The target is a bacterial JAB domain-containing protein.

Target sequence: MVRLPRALAGEVIAHAREAAPLEACGVVGLREGRVERLARARNYSQTPQVHFTFTNPAPGARLGADDGYKLIMDYDRDGLDLGVYHSHPASPAYPSPTDRREMSQTWPDILQLVVSLRLGPDQPELFAYRIDSQGGVTQDELRIED

Starting antibody Fv, numbered sequentially along its heavy (H:) and light (L:) chains: VH: QVQLQESGPGLVKPSETLSLTCTVSGFTSSQEYSHWVRQAPGKGLEWLGVITPTLAIRYNTPFTSRLTISVDTSKNQFSLKLSSVTAADTAVYYCARTGPVGDDHWGQGTLVTVSS VL: EIVLTQSPDFQSVTPKEKVTITCRASQSVEDYLHWYQQKPDQSPKLLIKHASTLESGIPSRFSGSGSGTDFTLTINSLEAEDAATYYCQQTHSYPLTFGQGTKLEIK

Folding the sequences together gives this model.
């Protein structure tokens, strides 16, 4: 079970709305199963309508405050468990085959929050998942807290 | 284990309203989709509509003017009302709950006959 | 609306043979394509989820493949109990839709 404060769920949804029709993404930090903080990350994908990545294609580029790998390092330094989020502007709130392949290779077993706007921006769907090293998807129960 | 059961009248007169209730028992997640599906005798499956985990409702296009789907969370029930029925609405009606990763549960189905 | 077209509509098959059923979508559904089995007088039963993932408790002789618009359900070494009607379903876009069904009979 993942506990997510309502204010932080609102930030994920706002990012998804602002980025549409492109995929939004970000980094999540948890403590004892509760999301403590999250931050928007730059989507470096060459096809951001249907894909996200934190991987900067420019070698040697200075890392900005919205660099996903930098946020991951900062959250790890602060003792937080790692998660990520991303959005699907028009598809279901479930990891795509590409999401499953990339996450199973890079960050298996971390929290994956997926938000979908396929029902319109006023009816977001938000679910939590884990993707194992074999690409298997399990749903984690998500509890929005006030 | 989750169980679903459809209930309601098995015979409905033309022009009246078909009304069914799905009762859900056993442990369930609040993050599941609740569907109505029907099947006319000898025909394929026809999706009627859904209540999403956020309580959004979507209907199949031909039914948008006649179909109402609703939920009573205090009773673990969701319901279907189909107005102005004709013989073409004779079918087995199923309720189902599905999660985004699978874990489908279907009722046994109930035959509703539309006849004078 | 996304139309799912299955092929064949009907197939009579000898036990232990391999059976292939196809489902073509009128536009991409990515991998949000699922396969159901329905035996006479029974509710539909989920076999394959997200194109290729076998549902818990389903025999390993069932498999699914495909993505986008072209999908296949395969039954390796058909058994008599596999006589049923098979449906594909997409959950990518509302309204959700089923294929017209493929009826398998045993010779």
């Amino acid at each position: 079970m993942v506990r997510l404060p309502r204010a932080l769920a609102g930030e994920v949804i706002a990012h998804a709305r602002e980025a549409a029709p492109l995929e939004a993404c970000g980094v999540v930090g948890l403590r004892e199963g509760r999301v403590e903080r999250l931050a928007r990350a730059r989507n470096y994908s060459q096809t951001p309508q249907v894909h996200f990545t934190f991987t900067n294609p420019a070698p040697g580029a200075r890392l900005g405050a919205d660099d996903g790998y930098k946020l991951i390092m900062d959250y790890d330094r602060d003792g937080l468990d790692l998660g990520v989020y991303h959005s699907h502007p028009a598809s279901p709130a479930y990891p795509s085959p590409t999401d499953r392949r990339e996450m199973s290779q890079t960050w298996p077993d971390i929290l994956q929050l997926v938000v979908s706007l396929r029902l319109g921006p006023d009816q977001p769907e938000l679910f939590a998942y884990r993707i194992d090293s074999q690409g298997g998807v399990t749903q984690d129960e998500l509890r929005i807290e006030d | 284990q989750v169980q679903l059961q459809e209930s309601g009248p098995g015979l409905v007169k033309p022009s009246e309203t078909l009304s069914l209730t799905c009762t859900v028992s056993g442990f369930t997640s609040s993050q599941e989709y609740s569907h109505w599906v029907r099947q006319a005798p000898g025909k394929g499956l026809e999706w009627l509509g859904v209540i999403t985990p956020t309580l959004a409702i979507r209907y199949n296009t031909p039914f948008t003017s006649r179909l109402t789907i609703s939920v009573d969370t205090s009773k673990n029930q969701f319901s279907l009302k189909l107005s102005s029925v004709t013989a073409a609405d004779t079918a087995v009606y199923y309720c189902a709950r599905t999660g985004p990763v699978g874990d489908d549960h279907w009722g046994q189905g109930t035959l509703v006959t539309v006849s004078s | 609306e996304i139309v799912l077209t299955q092929s064949p509509d009907f197939q009579s098959v000898t036990p232990k043979e391999k059976v292939t059923i196809t489902c073509r979508a009128s536009q991409s559904v990515e991998d949000y394509l699922h396969w159901y089995q329905q035996k006479p007088d029974q509710s539909p039963k989920l076999l394959i989820k997200h194109a290729s993932t076998l549902e818990s408790g389903i025999p390993s002789r069932f498999s699914g493949s495909g993505s986008g618009t072209d999908f296949t359900l395969t039954i390796n070494s058909l058994e008599a109990e596999d006589a049923a009607t098979y449906y594909c379903q997409q959950t990518h876009s509302y309204p959700l839709t089923f294929g017209q069904g493929t009826k398998l009979e045993i010779k």

All structures and binding effects here come from computed models of the complex, and none is measured.

The first design carries L:T91W. L:T91 hydrogen-bonds to target R118 through its backbone. The mutation renders the binder neither more nor less potent in predicted binding, so the start remains the running best. The tryptophan keeps the bond and adds packing against target P92 and Y94, apparently fitting without net benefit.

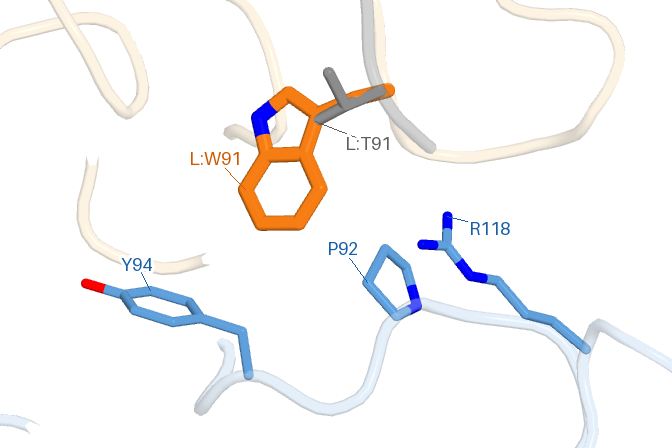
L:T91W beside target P92, Y94 and R118, with the old side chain gray, the new one orange and target residues blue. Only one of the repeated predictions is pictured each time, with dashes for its possible hydrogen bonds; the text counts only contacts that most of the models share.

Next is L:Y32K. L:Y32 rests against target P92 and Y94 and hydrogen-bonds to the latter's backbone. In this binder, the mutation sharply reduces predicted binding and is dropped. The model finds no reliable placement for the antibody. A flexible, charged lysine probably cannot replace a ring against these two cyclic side chains.

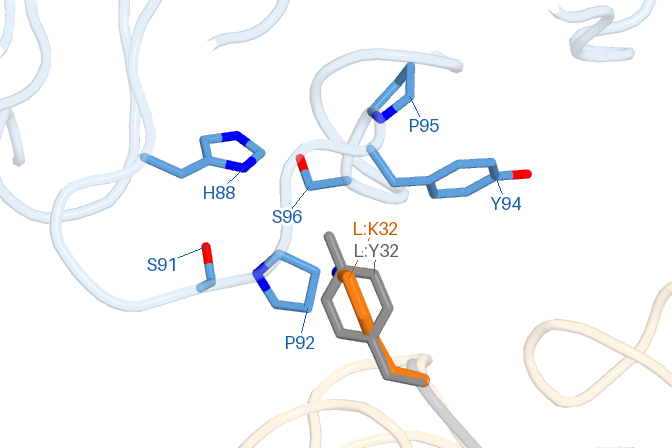
L:Y32K overlaid on the earlier pose, with target H88, S91, P92, Y94, P95 and S96.

H:Q31W replaces a glutamine that lies against target F127 and L142 and hydrogen-bonds to Q139 and the L142 backbone. Predicted binding goes down steeply, and the glutamine stays. The tryptophan touches only target Q139, while L:H92 gains contact with target S91. Losing the glutamine's hydrogen bonds and close fit is the likely cost.

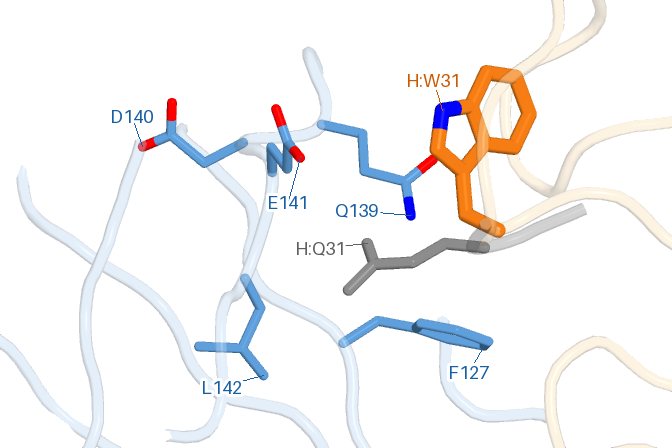
H:Q31W with target F127, Q139, D140, E141 and L142.

L:T91I/L:H92D changes neighbors whose backbones both hydrogen-bond to target R118. This binder is predicted to underperform the running best by a wide margin and is set aside. L:I91 keeps its bond, but L:D92 only grazes target A90, P92 and R118. A carboxylate may be poorly suited to sitting beside the proline, though the mutations are not tested separately.

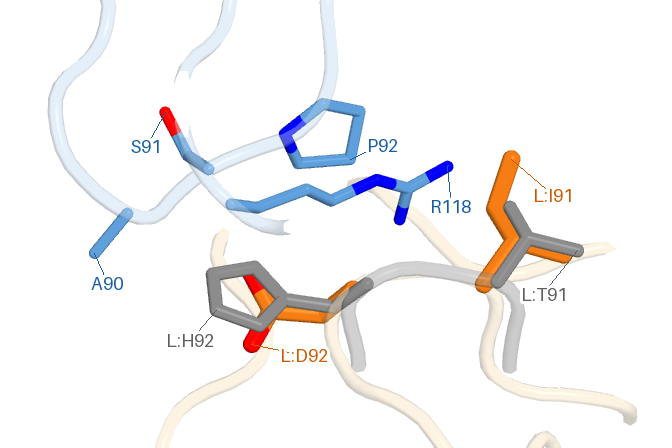
L:T91I/L:H92D with target A90, S91, P92 and R118.

The next design is L:D31M/L:H50W. L:D31 touches target P97 and forms a salt bridge with R100, while L:H50 packs against and hydrogen-bonds to target Y94. Introducing the pair greatly lowers predicted affinity, so neither is kept. The complex is too uncertain to assign contacts. Loss of the charge pair, crowding by tryptophan, or both could be responsible.

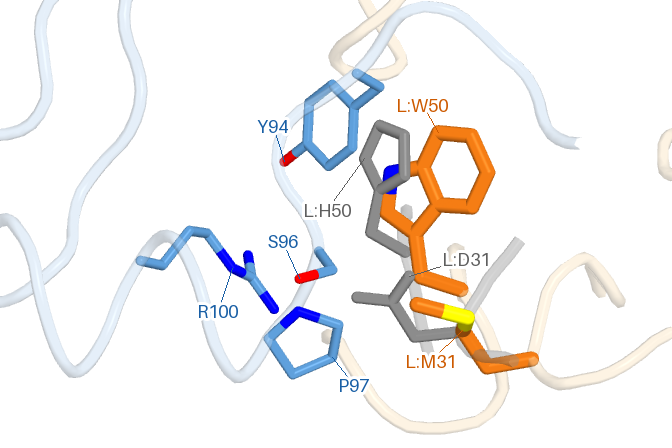
L:D31M/L:H50W with target Y94, S96, P97 and R100.

H:Q31L returns to the glutamine that contacts target F127, Q139 and L142. It renders the binder far less potent in predicted binding and is discarded. No dependable binding mode emerges. Leucine is close to glutamine in size yet fares poorly, as tryptophan does, which suggests that this site needs the amide's hydrogen bonds.

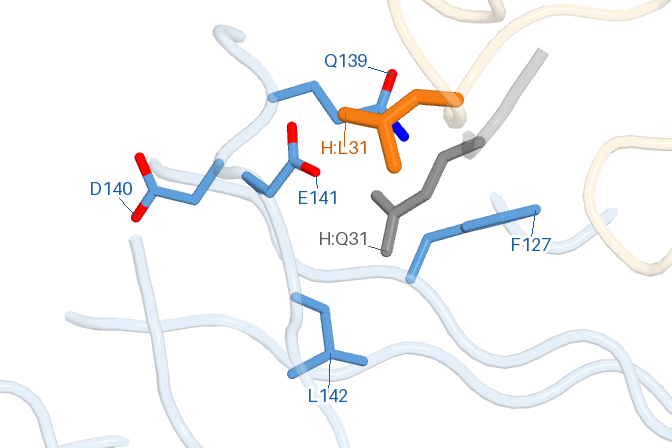
H:Q31L with target F127, Q139, D140, E141 and L142.

H:P100Y/L:D31R replaces the proline nestled against target F127, Y129 and Q139, and the aspartate paired with target R100. In this binder, the pair strongly reduces modelled binding and is not retained. The antibody's position is unresolved. L:R31 may repel target R100, and tyrosine may be too large for the proline's site. Both designs lacking L:D31 do badly, but each carries another mutation.

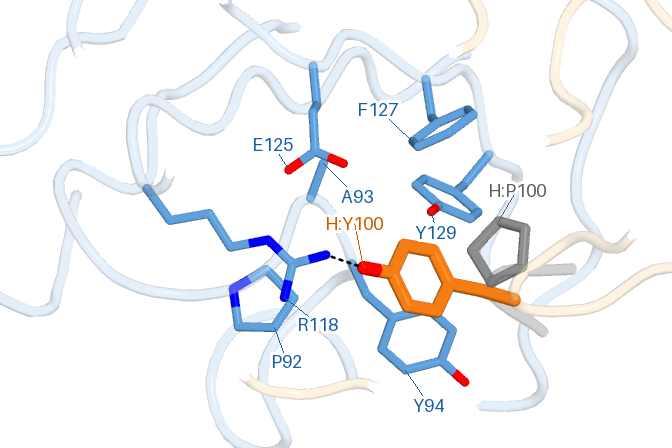
H:P100Y with target P92, A93, Y94, R118, E125, F127 and Y129.

L:Y32F removes the hydroxyl from the tyrosine that sits on target P92 and Y94 and bonds to the Y94 backbone. Predicted binding goes up, and this design becomes the running best. Phenylalanine keeps the packing without the hydrogen bond. Taken with the lysine result, this points to the ring as the useful part, and the hydroxyl's bond may not repay the cost of shedding water.

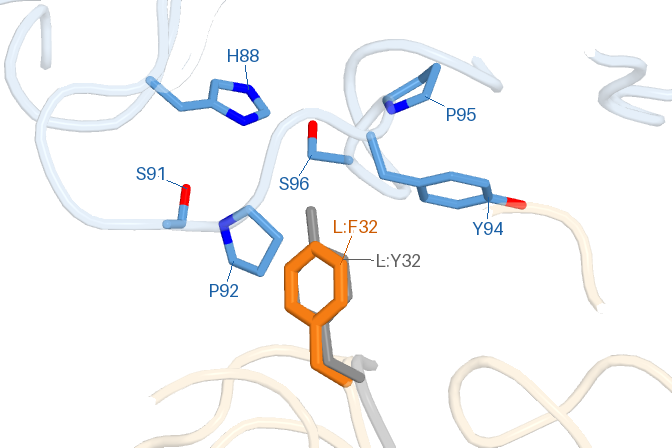
L:Y32F with target H88, S91, P92, Y94, P95 and S96.

On that background comes H:R58S/L:H92L. Here H:R58 hydrogen-bonds to target Q123, and L:H92 leans on target P92 while its backbone bonds to R118. The binder with this pair is expected to underperform the running best, so both are dropped. H:S58 makes no lasting contact, and L:L92 keeps only the backbone bond. H:A56 now touches target Q123, but H:Q31 loses its bond to target Q139. The lost bonds and packing plausibly outweigh that gain.

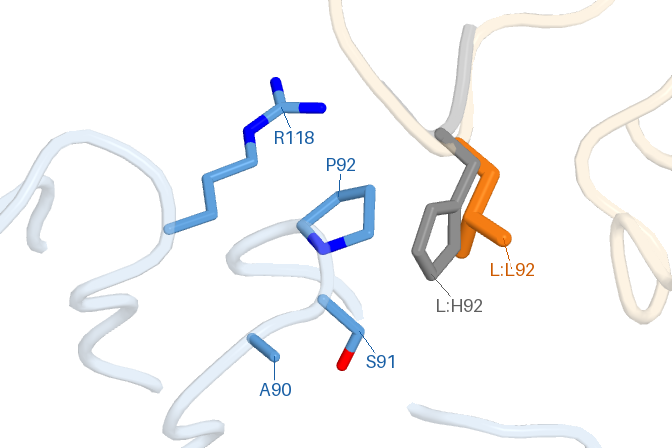
L:H92L with target A90, S91, P92 and R118.

H:T98M alters a CDR-H3 residue with no stable contact to the target. Introducing it keeps predicted affinity about level, and the running best stands. Methionine does not engage the target either, which probably explains the indifference.

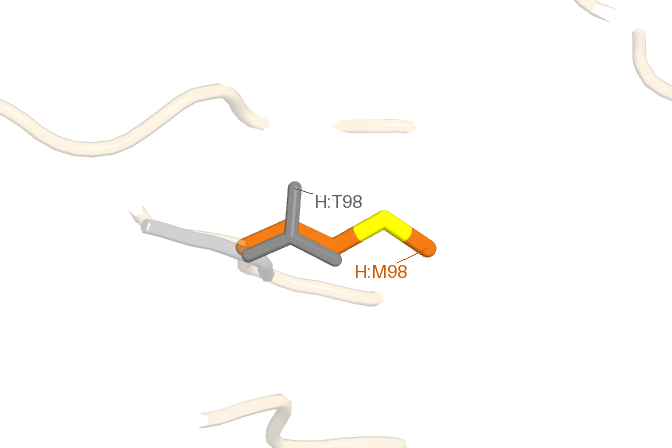
H:T98M, with no target residue near enough to draw.

L:V29I enlarges a CDR-L1 residue that also lacks a persistent target contact. It renders the binder about as potent as before in predicted binding and is not carried forward. Isoleucine likewise stays off the target, and the loop seems to absorb the extra carbon.

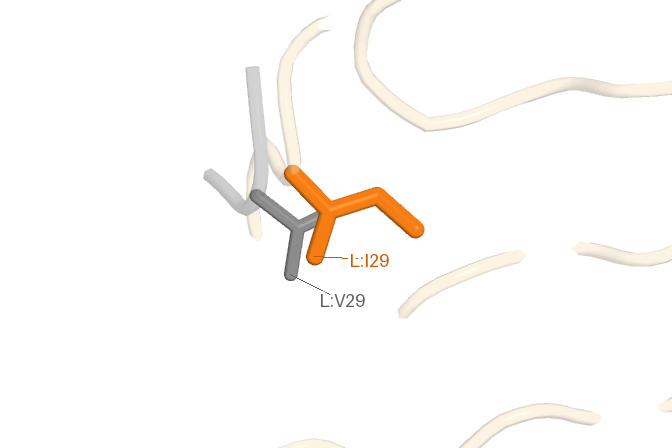
L:V29I, with no target residue within drawing range.

L:T91I/L:H92L revisits the residues whose backbones bond to target R118, with the histidine also touching target P92. In this binder, the pair reduces computed binding and is left out. Both bonds persist, and L:L92 meets target S91 and P92, so the contacts do not explain the decline. Every design replacing L:H92 loses ground, hinting that histidine is preferred, although it is never changed alone.

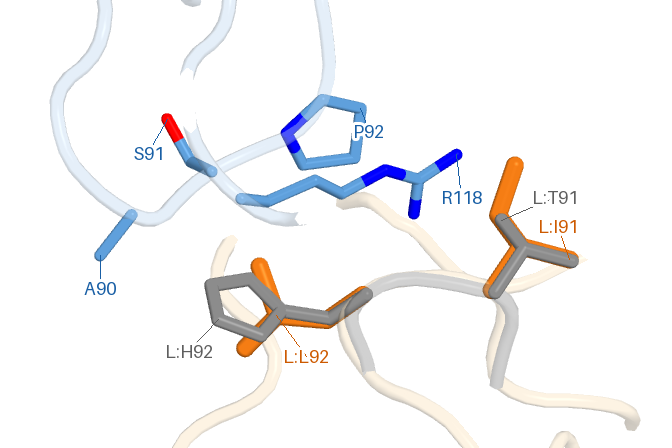
L:T91I/L:H92L with target A90, S91, P92 and R118.

H:S29N/H:E32L changes two CDR-H1 residues, neither in regular contact with the target. Predicted binding goes up, and both join L:Y32F in the running best. H:N29 hydrogen-bonds to target Q139, which H:L32 just brushes, and H:S30 gains a bond to target E141. H:Q31 now bonds to target Q139 through its backbone instead of its side chain, and also bonds to the backbone of target L126. The benefit may come from this network, or from removing a negative charge near an acidic stretch of the target.

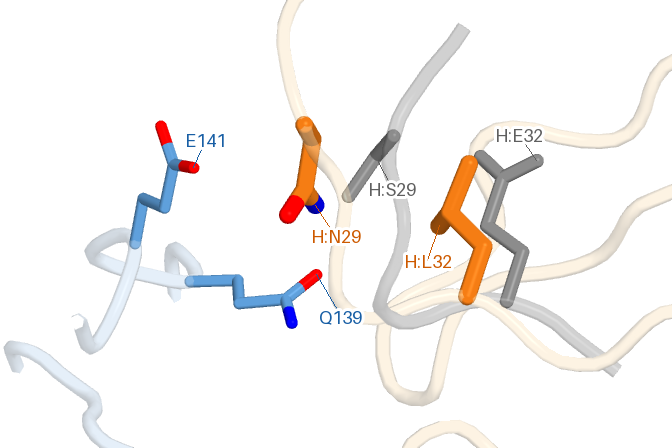
H:S29N/H:E32L with target Q139 and E141.

Next is H:P100N/L:L96E. H:P100 packs against target F127, Y129 and Q139, whereas L:L96 has no consistent partner on the target. This binder is predicted to outbind the running best and replaces it. H:N100 both touches and hydrogen-bonds to target Y129, while L:E96 remains out of steady contact. The H:N29 and H:Q31 bonds to target Q139 described above disappear, as does the H:S30 bond to target E141. The new bond may help, but the contacts leave the net gain largely unexplained.

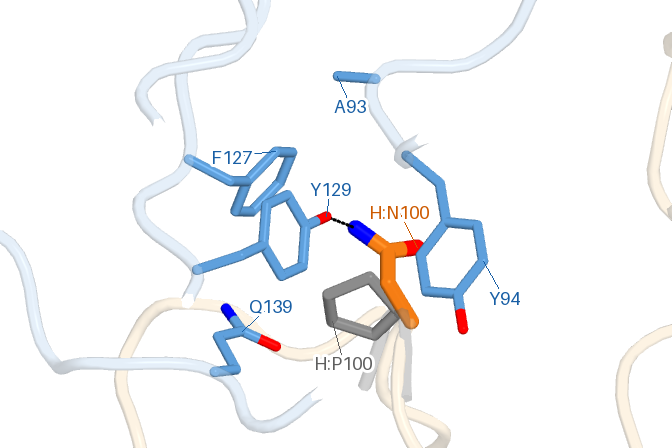
H:P100N with target A93, Y94, F127, Y129 and Q139.

H:N100P/L:T91I swaps the asparagine bonded to target Y129 back to proline and replaces a threonine that now only skims target P92 and R118. Introducing the pair keeps predicted affinity roughly unchanged, and the running best stays. Proline again meets target F127, Y129 and Q139, the L:I91 backbone bonds to target R118, and H:N29 regains its bond to target Q139. Asparagine thus seems dispensable. L:E96 may have contributed to the preceding gain, or the present mutations may offset each other.

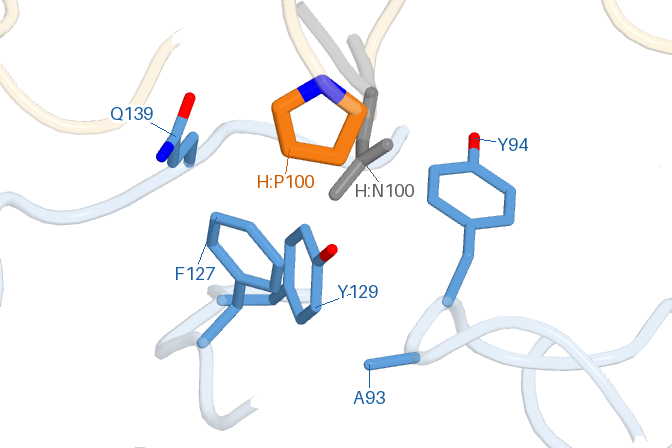
H:N100P with target A93, Y94, F127, Y129 and Q139.

The best design overall carries H:S29N/H:E32L/H:P100N/L:Y32F/L:L96E. Its complex is modelled with confidence, and it is predicted to bind far better than the start.

Final sequence: VH: QVQLQESGPGLVKPSETLSLTCTVSGFTNSQLYSHWVRQAPGKGLEWLGVITPTLAIRYNTPFTSRLTISVDTSKNQFSLKLSSVTAADTAVYYCARTGNVGDDHWGQGTLVTVSS VL: EIVLTQSPDFQSVTPKEKVTITCRASQSVEDFLHWYQQKPDQSPKLLIKHASTLESGIPSRFSGSGSGTDFTLTINSLEAEDAATYYCQQTHSYPETFGQGTKLEIK

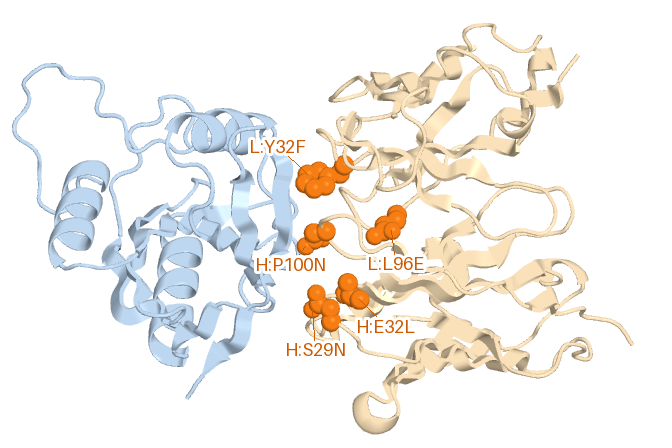
The whole final complex, with the target pale blue, the binder pale orange and side chains that differ from the start as orange spheres.

The predictions favor a binder that covers two aromatic patches on this target. At target P92 and Y94, they favor a ring at light-chain position 32, with phenylalanine ahead of tyrosine, supported by L:H50 and L:H92. At target F127, Y129 and nearby Q139, they favor the hydrogen-bonding amide of H:Q31 and a compact asparagine or proline at heavy-chain position 100. H:Y33, H:P53 and H:V101 add packing there but are never varied.

Around these patches, the favored designs keep acidic L:D31 opposite target R100, H:R58 beside target L119 and Q123, and L:Y94 against target R118 and L119. The support for L:D31, L:H50, L:H92 and H:R58 comes from paired mutations, and H:S29N/H:E32L and H:P100N/L:L96E are likewise favored only as pairs.

The predictions argue against lysine in place of the L:F32 ring, hydrophobic replacements for H:Q31 and, less certainly, breaking the salt bridge or replacing L:H92. Simply adding bulk at L:T91, L:V29 or H:T98 brings no predicted gain.